Interviewer: The target is an MCpol domain-containing protein from Pseudoalteromonas, possibly just one domain of it, with this sequence: MYIVFDGDEIGKQLEKLIFSDCLEQAASYSALIAMELQQIREHLIASGCEVVFCGGDSILVKASSDFIVSPELLSKNGITWSVGVGEKPSDAALALKKAKAFGRNRVEIFGVE

The starting design is a 68-residue minibinder: LIERVFEILRDGAKNEEELRLVERYRRMAERSEDKAGVLFDALEDMKGSLSEAKTEEVYDLSVAVLHQ

Where do the two meet?

Designer: On a mostly helical target surface, where nonpolar Leu94, Ala101 and Phe102 lie among positively charged Lys97, Lys98, Lys100 and Arg104. The binder faces it with helices 3 and 4. Every residue I mention from 90 upward is the target's, and lower numbers are the binder's. All structures and effects on binding here are computed estimates, untested by experiment.

Interviewer: What does Glu52→Tyr, in helix 4, do?

Designer: The modelled interaction is essentially unchanged. Glutamate only grazes the target's Phe102, whereas tyrosine packs against it. That added contact brings no evident benefit, so the starting design remains the running best.

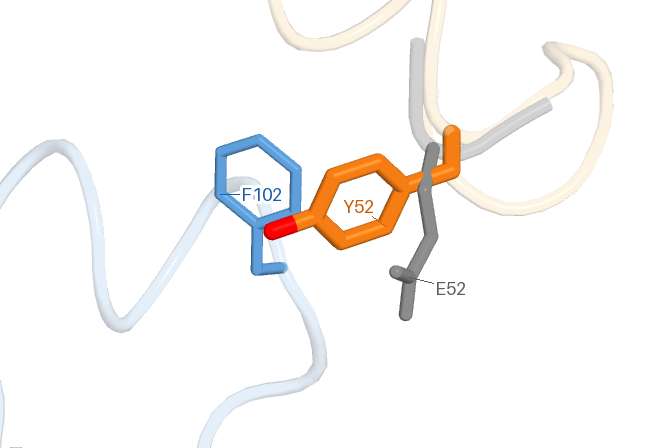
Glu52→Tyr beside the target's Phe102, with the old side chain gray, the new one orange and target residues blue. Only one of the repeated predictions is pictured each time, with dashes for its possible hydrogen bonds; a bond that most other predictions lack is treated as absent in the text.

Interviewer: And Phe40→Met, in helix 3?

Designer: The predicted effect is negative. Phenylalanine lies against the target's Leu94 and Lys97, and with methionine no reliable binding arrangement emerges. A flexible chain may be a poor replacement for a flat, rigid ring.

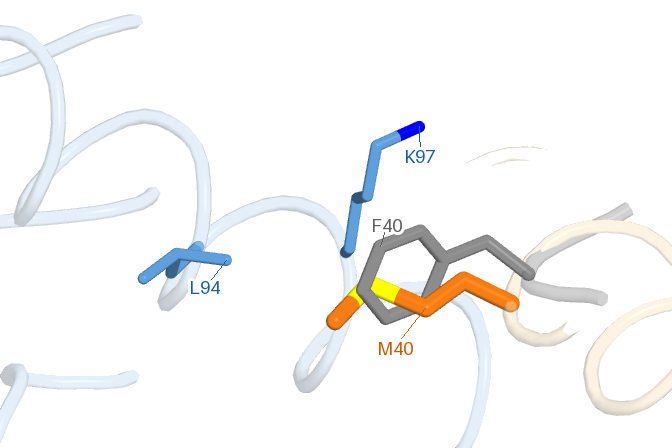
Phe40→Met with the target's Leu94 and Lys97.

Interviewer: What about Tyr59→Ser, in helix 4?

Designer: The modelled interaction gets much weaker. Tyrosine hydrogen-bonds to the backbone of the target's Leu94 and packs against Lys97 and Lys98. The serine candidate cannot be placed with confidence. Serine also has a hydroxyl, but is probably too short to do either job.

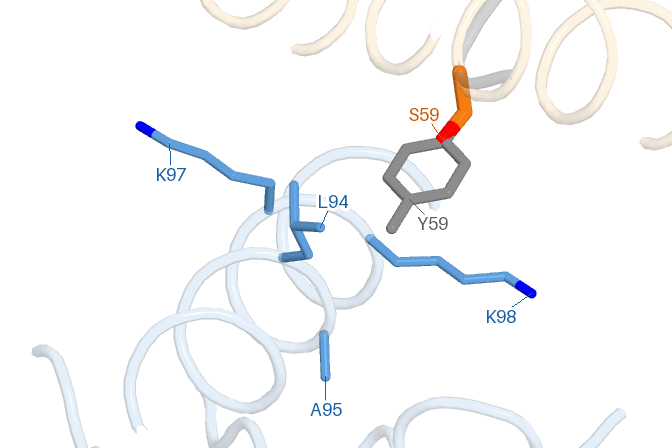
Tyr59→Ser laid onto the earlier design's pose, with the target's Leu94, Ala95, Lys97 and Lys98.

Interviewer: How does Tyr59→Trp compare?

Designer: Its predicted effect is negative too, though less severe, and its placement is uncertain. Tryptophan may preserve some aromatic packing, but it is bulkier and carries its hydrogen-bond donor in a different place.

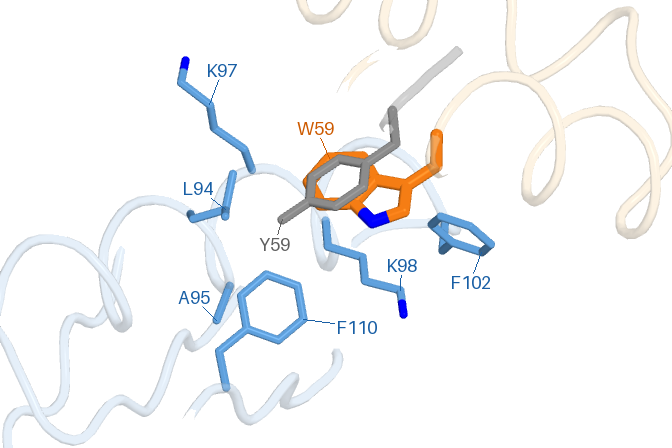
Tyr59→Trp amid the target's Leu94, Ala95, Lys97, Lys98, Phe102 and Phe110.

Interviewer: And Tyr59→Leu?

Designer: That gives a far weaker modelled interaction, with no dependable pose. Leucine has neither the ring nor the hydroxyl, which suggests that hydrophobicity alone is insufficient here.

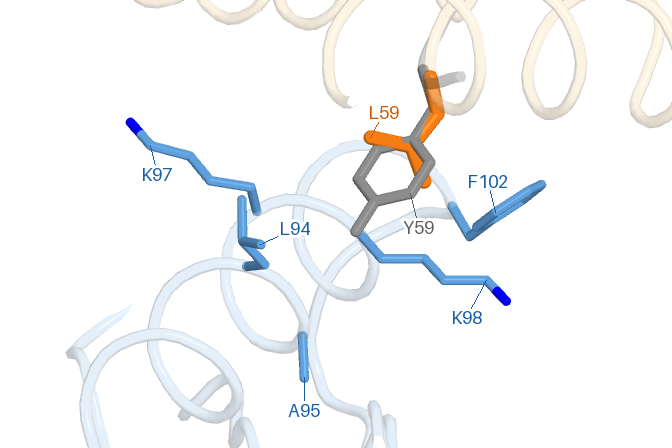
Tyr59→Leu with the target's Leu94, Ala95, Lys97, Lys98 and Phe102.

Interviewer: What happens with Lys47→Ile, in helix 3?

Designer: The modelled interaction gets stronger. Both side chains touch the target's Gly103, but lysine also brings a positive charge close to Arg104. Isoleucine keeps the packing and presumably relieves that repulsion. This candidate becomes the running best.

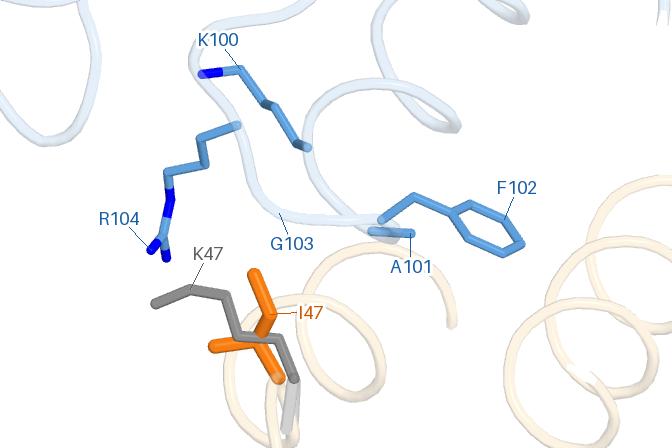
Lys47→Ile near the target's Lys100, Ala101, Phe102, Gly103 and Arg104.

Interviewer: With Ile47 in place, what does Phe40→Met do?

Designer: The predicted effect is strongly negative. Once more, giving up the ring that rests on the target's Leu94 and Lys97 leaves the binder without a convincing position. The gain at 47 apparently cannot compensate.

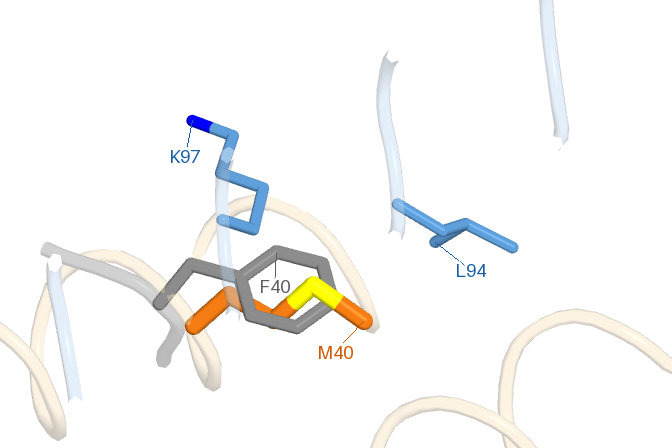
Phe40→Met beside the target's Leu94 and Lys97.

Interviewer: What about Leu66→Phe, near the end of helix 4?

Designer: The predicted effect is positive, and Phe66 joins Ile47 in the running best. Old and new side chains both pack against the target's Leu94, and the larger ring may cover it more fully. The binder's Ile47 also shifts its contact from Gly103 to Ala101, so a small repositioning could contribute.

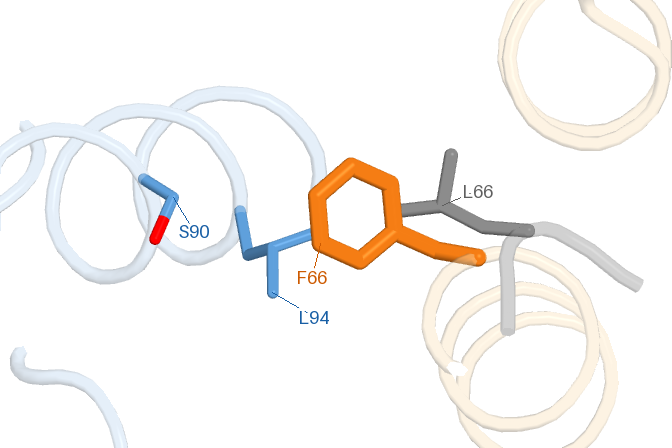
Leu66→Phe with the target's Ser90 and Leu94.

Interviewer: And next door, His67→Arg?

Designer: The modelled interaction weakens. Histidine brushes the target's Leu94 and Phe110, while arginine brushes only Phe110. Elsewhere, Ile47 regains Gly103, and the binder's Glu56 comes near the target's Glu113. That meeting of negative charges might account for some of the cost.

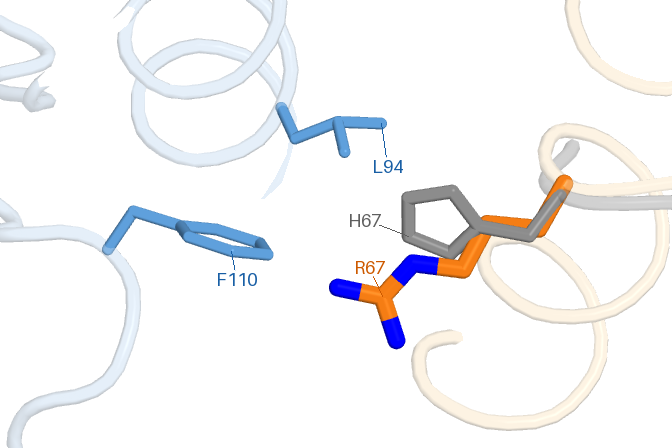
His67→Arg with the target's Leu94 and Phe110.

Interviewer: How does Phe40→Trp fare?

Designer: The modelled interaction becomes much weaker, and no trustworthy pose is found. Tryptophan is aromatic, but may be too large for the space by the target's Leu94 and Lys97. Together with the methionine results, this suggests a need for phenylalanine's particular shape.

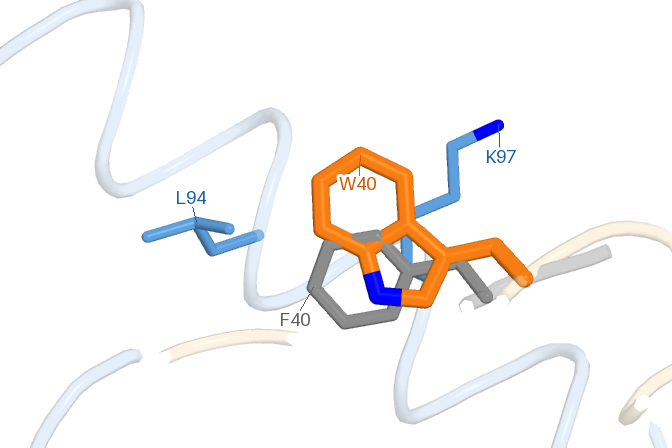
Phe40→Trp against the target's Leu94 and Lys97.

Interviewer: What does Val63→Thr do in helix 4?

Designer: It has a negative predicted effect. Valine packs against both Leu94 and Phe110 of the target, and threonine keeps only Leu94. The two are similar in size, but swapping a methyl for a hydroxyl probably suits these nonpolar neighbours poorly.

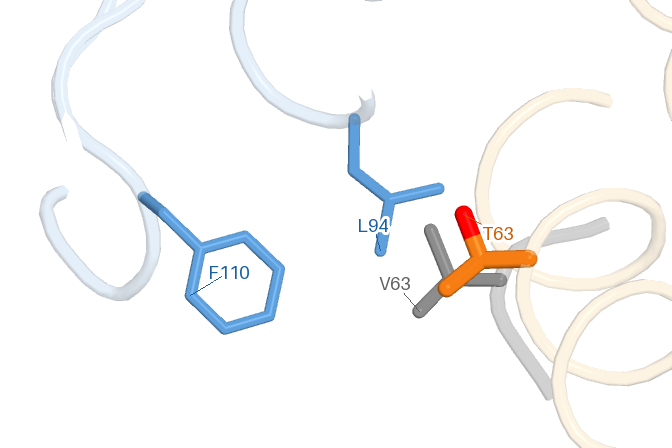
Val63→Thr with the target's Leu94 and Phe110.

Interviewer: And Val63→Ile?

Designer: Again the modelled interaction is weaker. Isoleucine also keeps Leu94 and loses Phe110, although it is nonpolar and larger than valine. Polarity therefore cannot explain both results, and I infer that touching both target residues takes a close fit.

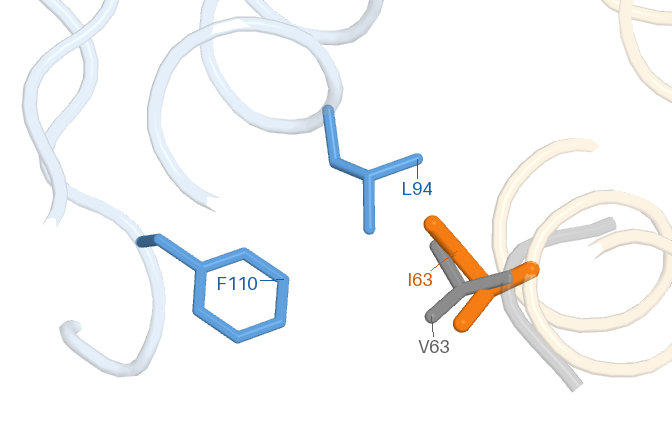
Val63→Ile beside the target's Leu94 and Phe110.

Interviewer: What about Tyr59→Phe?

Designer: The predicted effect is large and negative. The ring still packs against the target's Lys97 and Lys98, and even picks up Phe102 and Phe110, but it loses both the packing and the backbone hydrogen bond with Leu94. Since only the hydroxyl is removed, that bond likely anchors the ring, and new contacts do not make up for it.

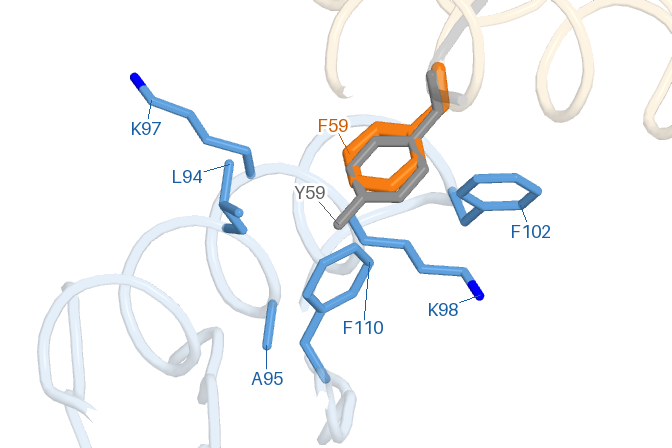
Tyr59→Phe amid the target's Leu94, Ala95, Lys97, Lys98, Phe102 and Phe110.

Interviewer: What comes of Thr55→Lys, also in helix 4?

Designer: A stronger modelled interaction, so Lys55 enters the running best. Threonine touches the target's Ala101 and Phe102, and lysine only Phe102, but the surroundings rearrange. The binder's Glu44 now packs against Ala101, Ile47 reaches Phe102, and Glu56 forms a salt bridge with Lys98. Meanwhile Glu52 loses its packing with Phe102, and Tyr59 with Lys97. The benefit plausibly comes from this overall reseating.

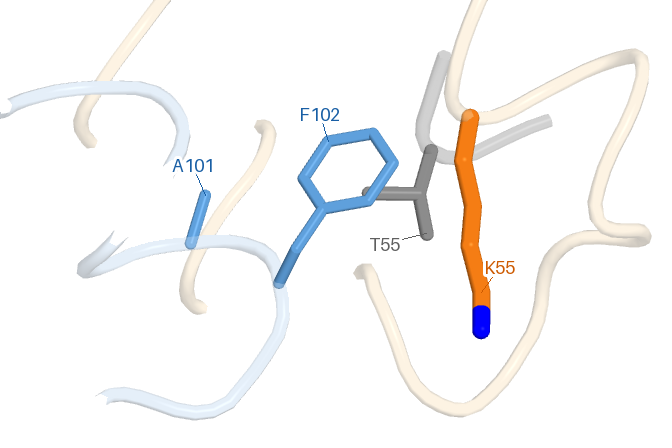
Thr55→Lys with the target's Ala101 and Phe102.

Interviewer: On that background, what does Tyr59→Leu do?

Designer: The modelled interaction weakens sharply, with no well-defined pose. Tyrosine here still hydrogen-bonds to the target's Leu94 backbone and rests against Lys98. Leucine cannot form that bond, which seems just as necessary in the adjusted interface.

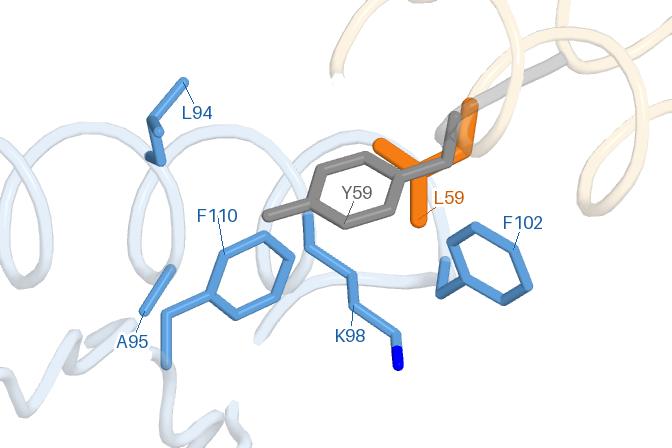
Tyr59→Leu among the target's Leu94, Ala95, Lys98, Phe102 and Phe110.

Interviewer: And Glu52→Arg?

Designer: The predicted effect is negative. Glutamate's faint contact with the target's Phe102 gives way to no consistent contact, and the binder's Phe66 loses its packing against Ser90. Extra positive charge may be unwelcome facing this lysine-rich surface, but the contacts offer no clear explanation.

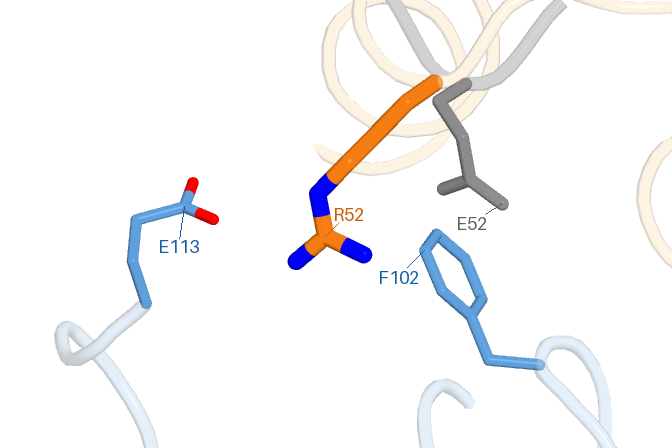
Glu52→Arg with the target's Phe102 and Glu113.

Interviewer: What about Gly37→Asp, in helix 3?

Designer: The modelled interaction strengthens, and Asp37 is carried into the running best. Glycine has no lasting contact with the target, whereas aspartate forms a salt bridge with Lys97. The binder's Tyr59 also regains its packing against Leu94. The likely gain is a complementary charge at a previously unused position.

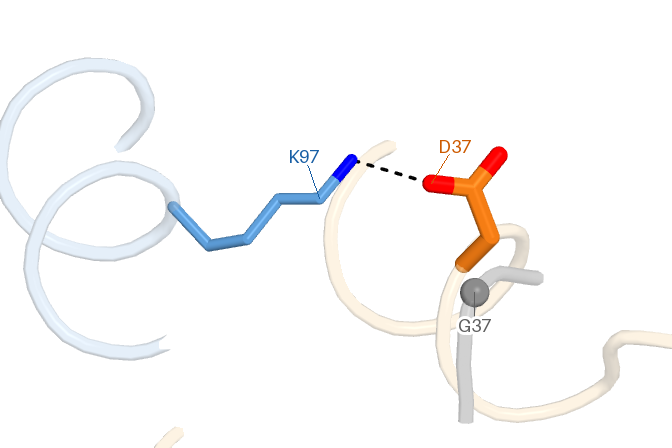
Gly37→Asp beside the target's Lys97.

Interviewer: How does Glu56→Arg turn out, in helix 4?

Designer: Its predicted effect is negative. Glutamate pairs with the target's Lys98 and packs against Phe102, though it lies near the like-charged Glu113. Arginine reverses this, packing and pairing with Glu113 while sitting near the positive Lys98. The Phe102 contact goes, as does Tyr59's packing against Leu94. The new salt bridge apparently does not repay those losses.

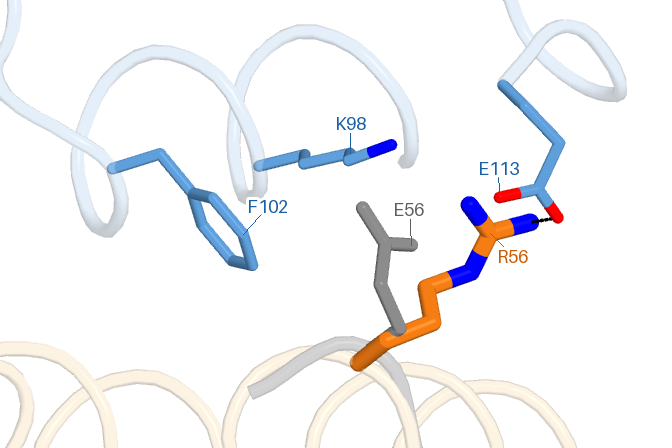
Glu56→Arg with the target's Lys98, Phe102 and Glu113.

Interviewer: And Lys55→Thr, restoring the original residue?

Designer: The modelled interaction gets far weaker. Threonine recovers the target's Ala101, and packing returns between Glu52 and Phe102 and between Tyr59 and Lys97, while Glu44 packs against Arg104. However, Glu44 leaves Ala101, Ile47 leaves Phe102, and the salt bridge from Glu56 to Lys98 breaks. The earlier rearrangement is undone, supporting the idea that Lys55 helps through its neighbours.

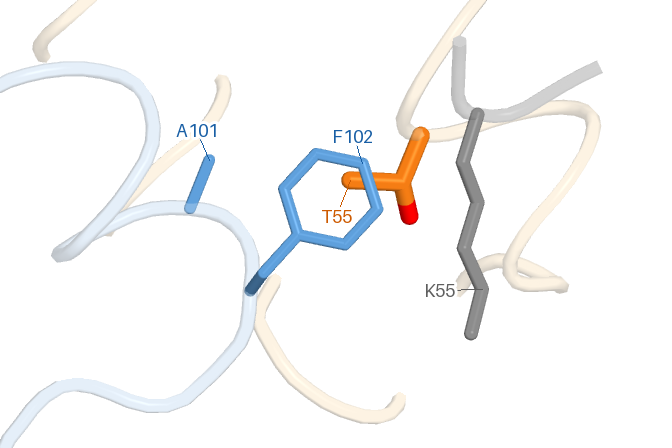
Lys55→Thr with the target's Ala101 and Phe102.

Interviewer: Which design is best overall?

Designer: The one carrying Gly37→Asp + Lys47→Ile + Thr55→Lys + Leu66→Phe. Its modelled interaction is far stronger than the starting design's, and its interface is predicted with confidence.

Its sequence is: LIERVFEILRDGAKNEEELRLVERYRRMAERSEDKADVLFDALEDMIGSLSEAKKEEVYDLSVAVFHQ

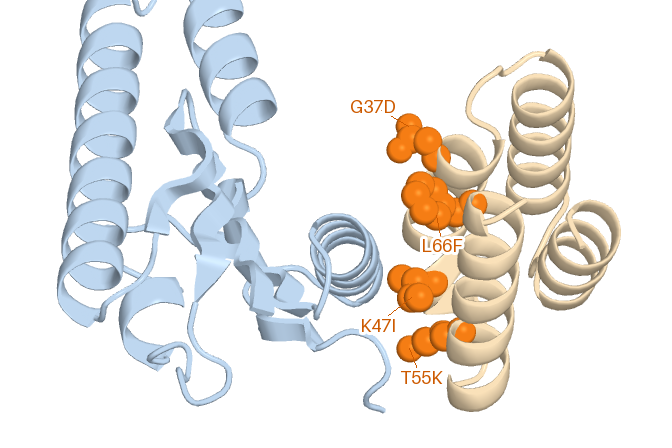
The whole final complex, with the target pale blue, the binder pale orange and side chains that differ from the start as orange spheres.

Interviewer: So what does this target want from a binder?

Designer: The predictions favor closely fitted side chains around the target's Leu94. Tyr59 supplies a ring and a hydrogen bond to the backbone, Phe40 lies against Leu94 and Lys97, Val63 spans Leu94 and Phe110, and Phe66 covers Leu94 and Ser90. Beside that cluster, the binder's Leu43 packs against Ala101, while nonpolar Ile47 and the long side chain of Lys55 meet Phe102.

They also favor acidic residues facing the target's positive charges: Asp37 with Lys97, Glu44 with Arg104, and Glu56 with Lys98, even though Glu56 and Asp60 remain near the target's Glu113.

They argue against lysine at 47, threonine at 55, arginine at 52, 56 or 67, and every replacement tried at 40, 59 and 63, where even conservative substitutions weaken the predicted interaction.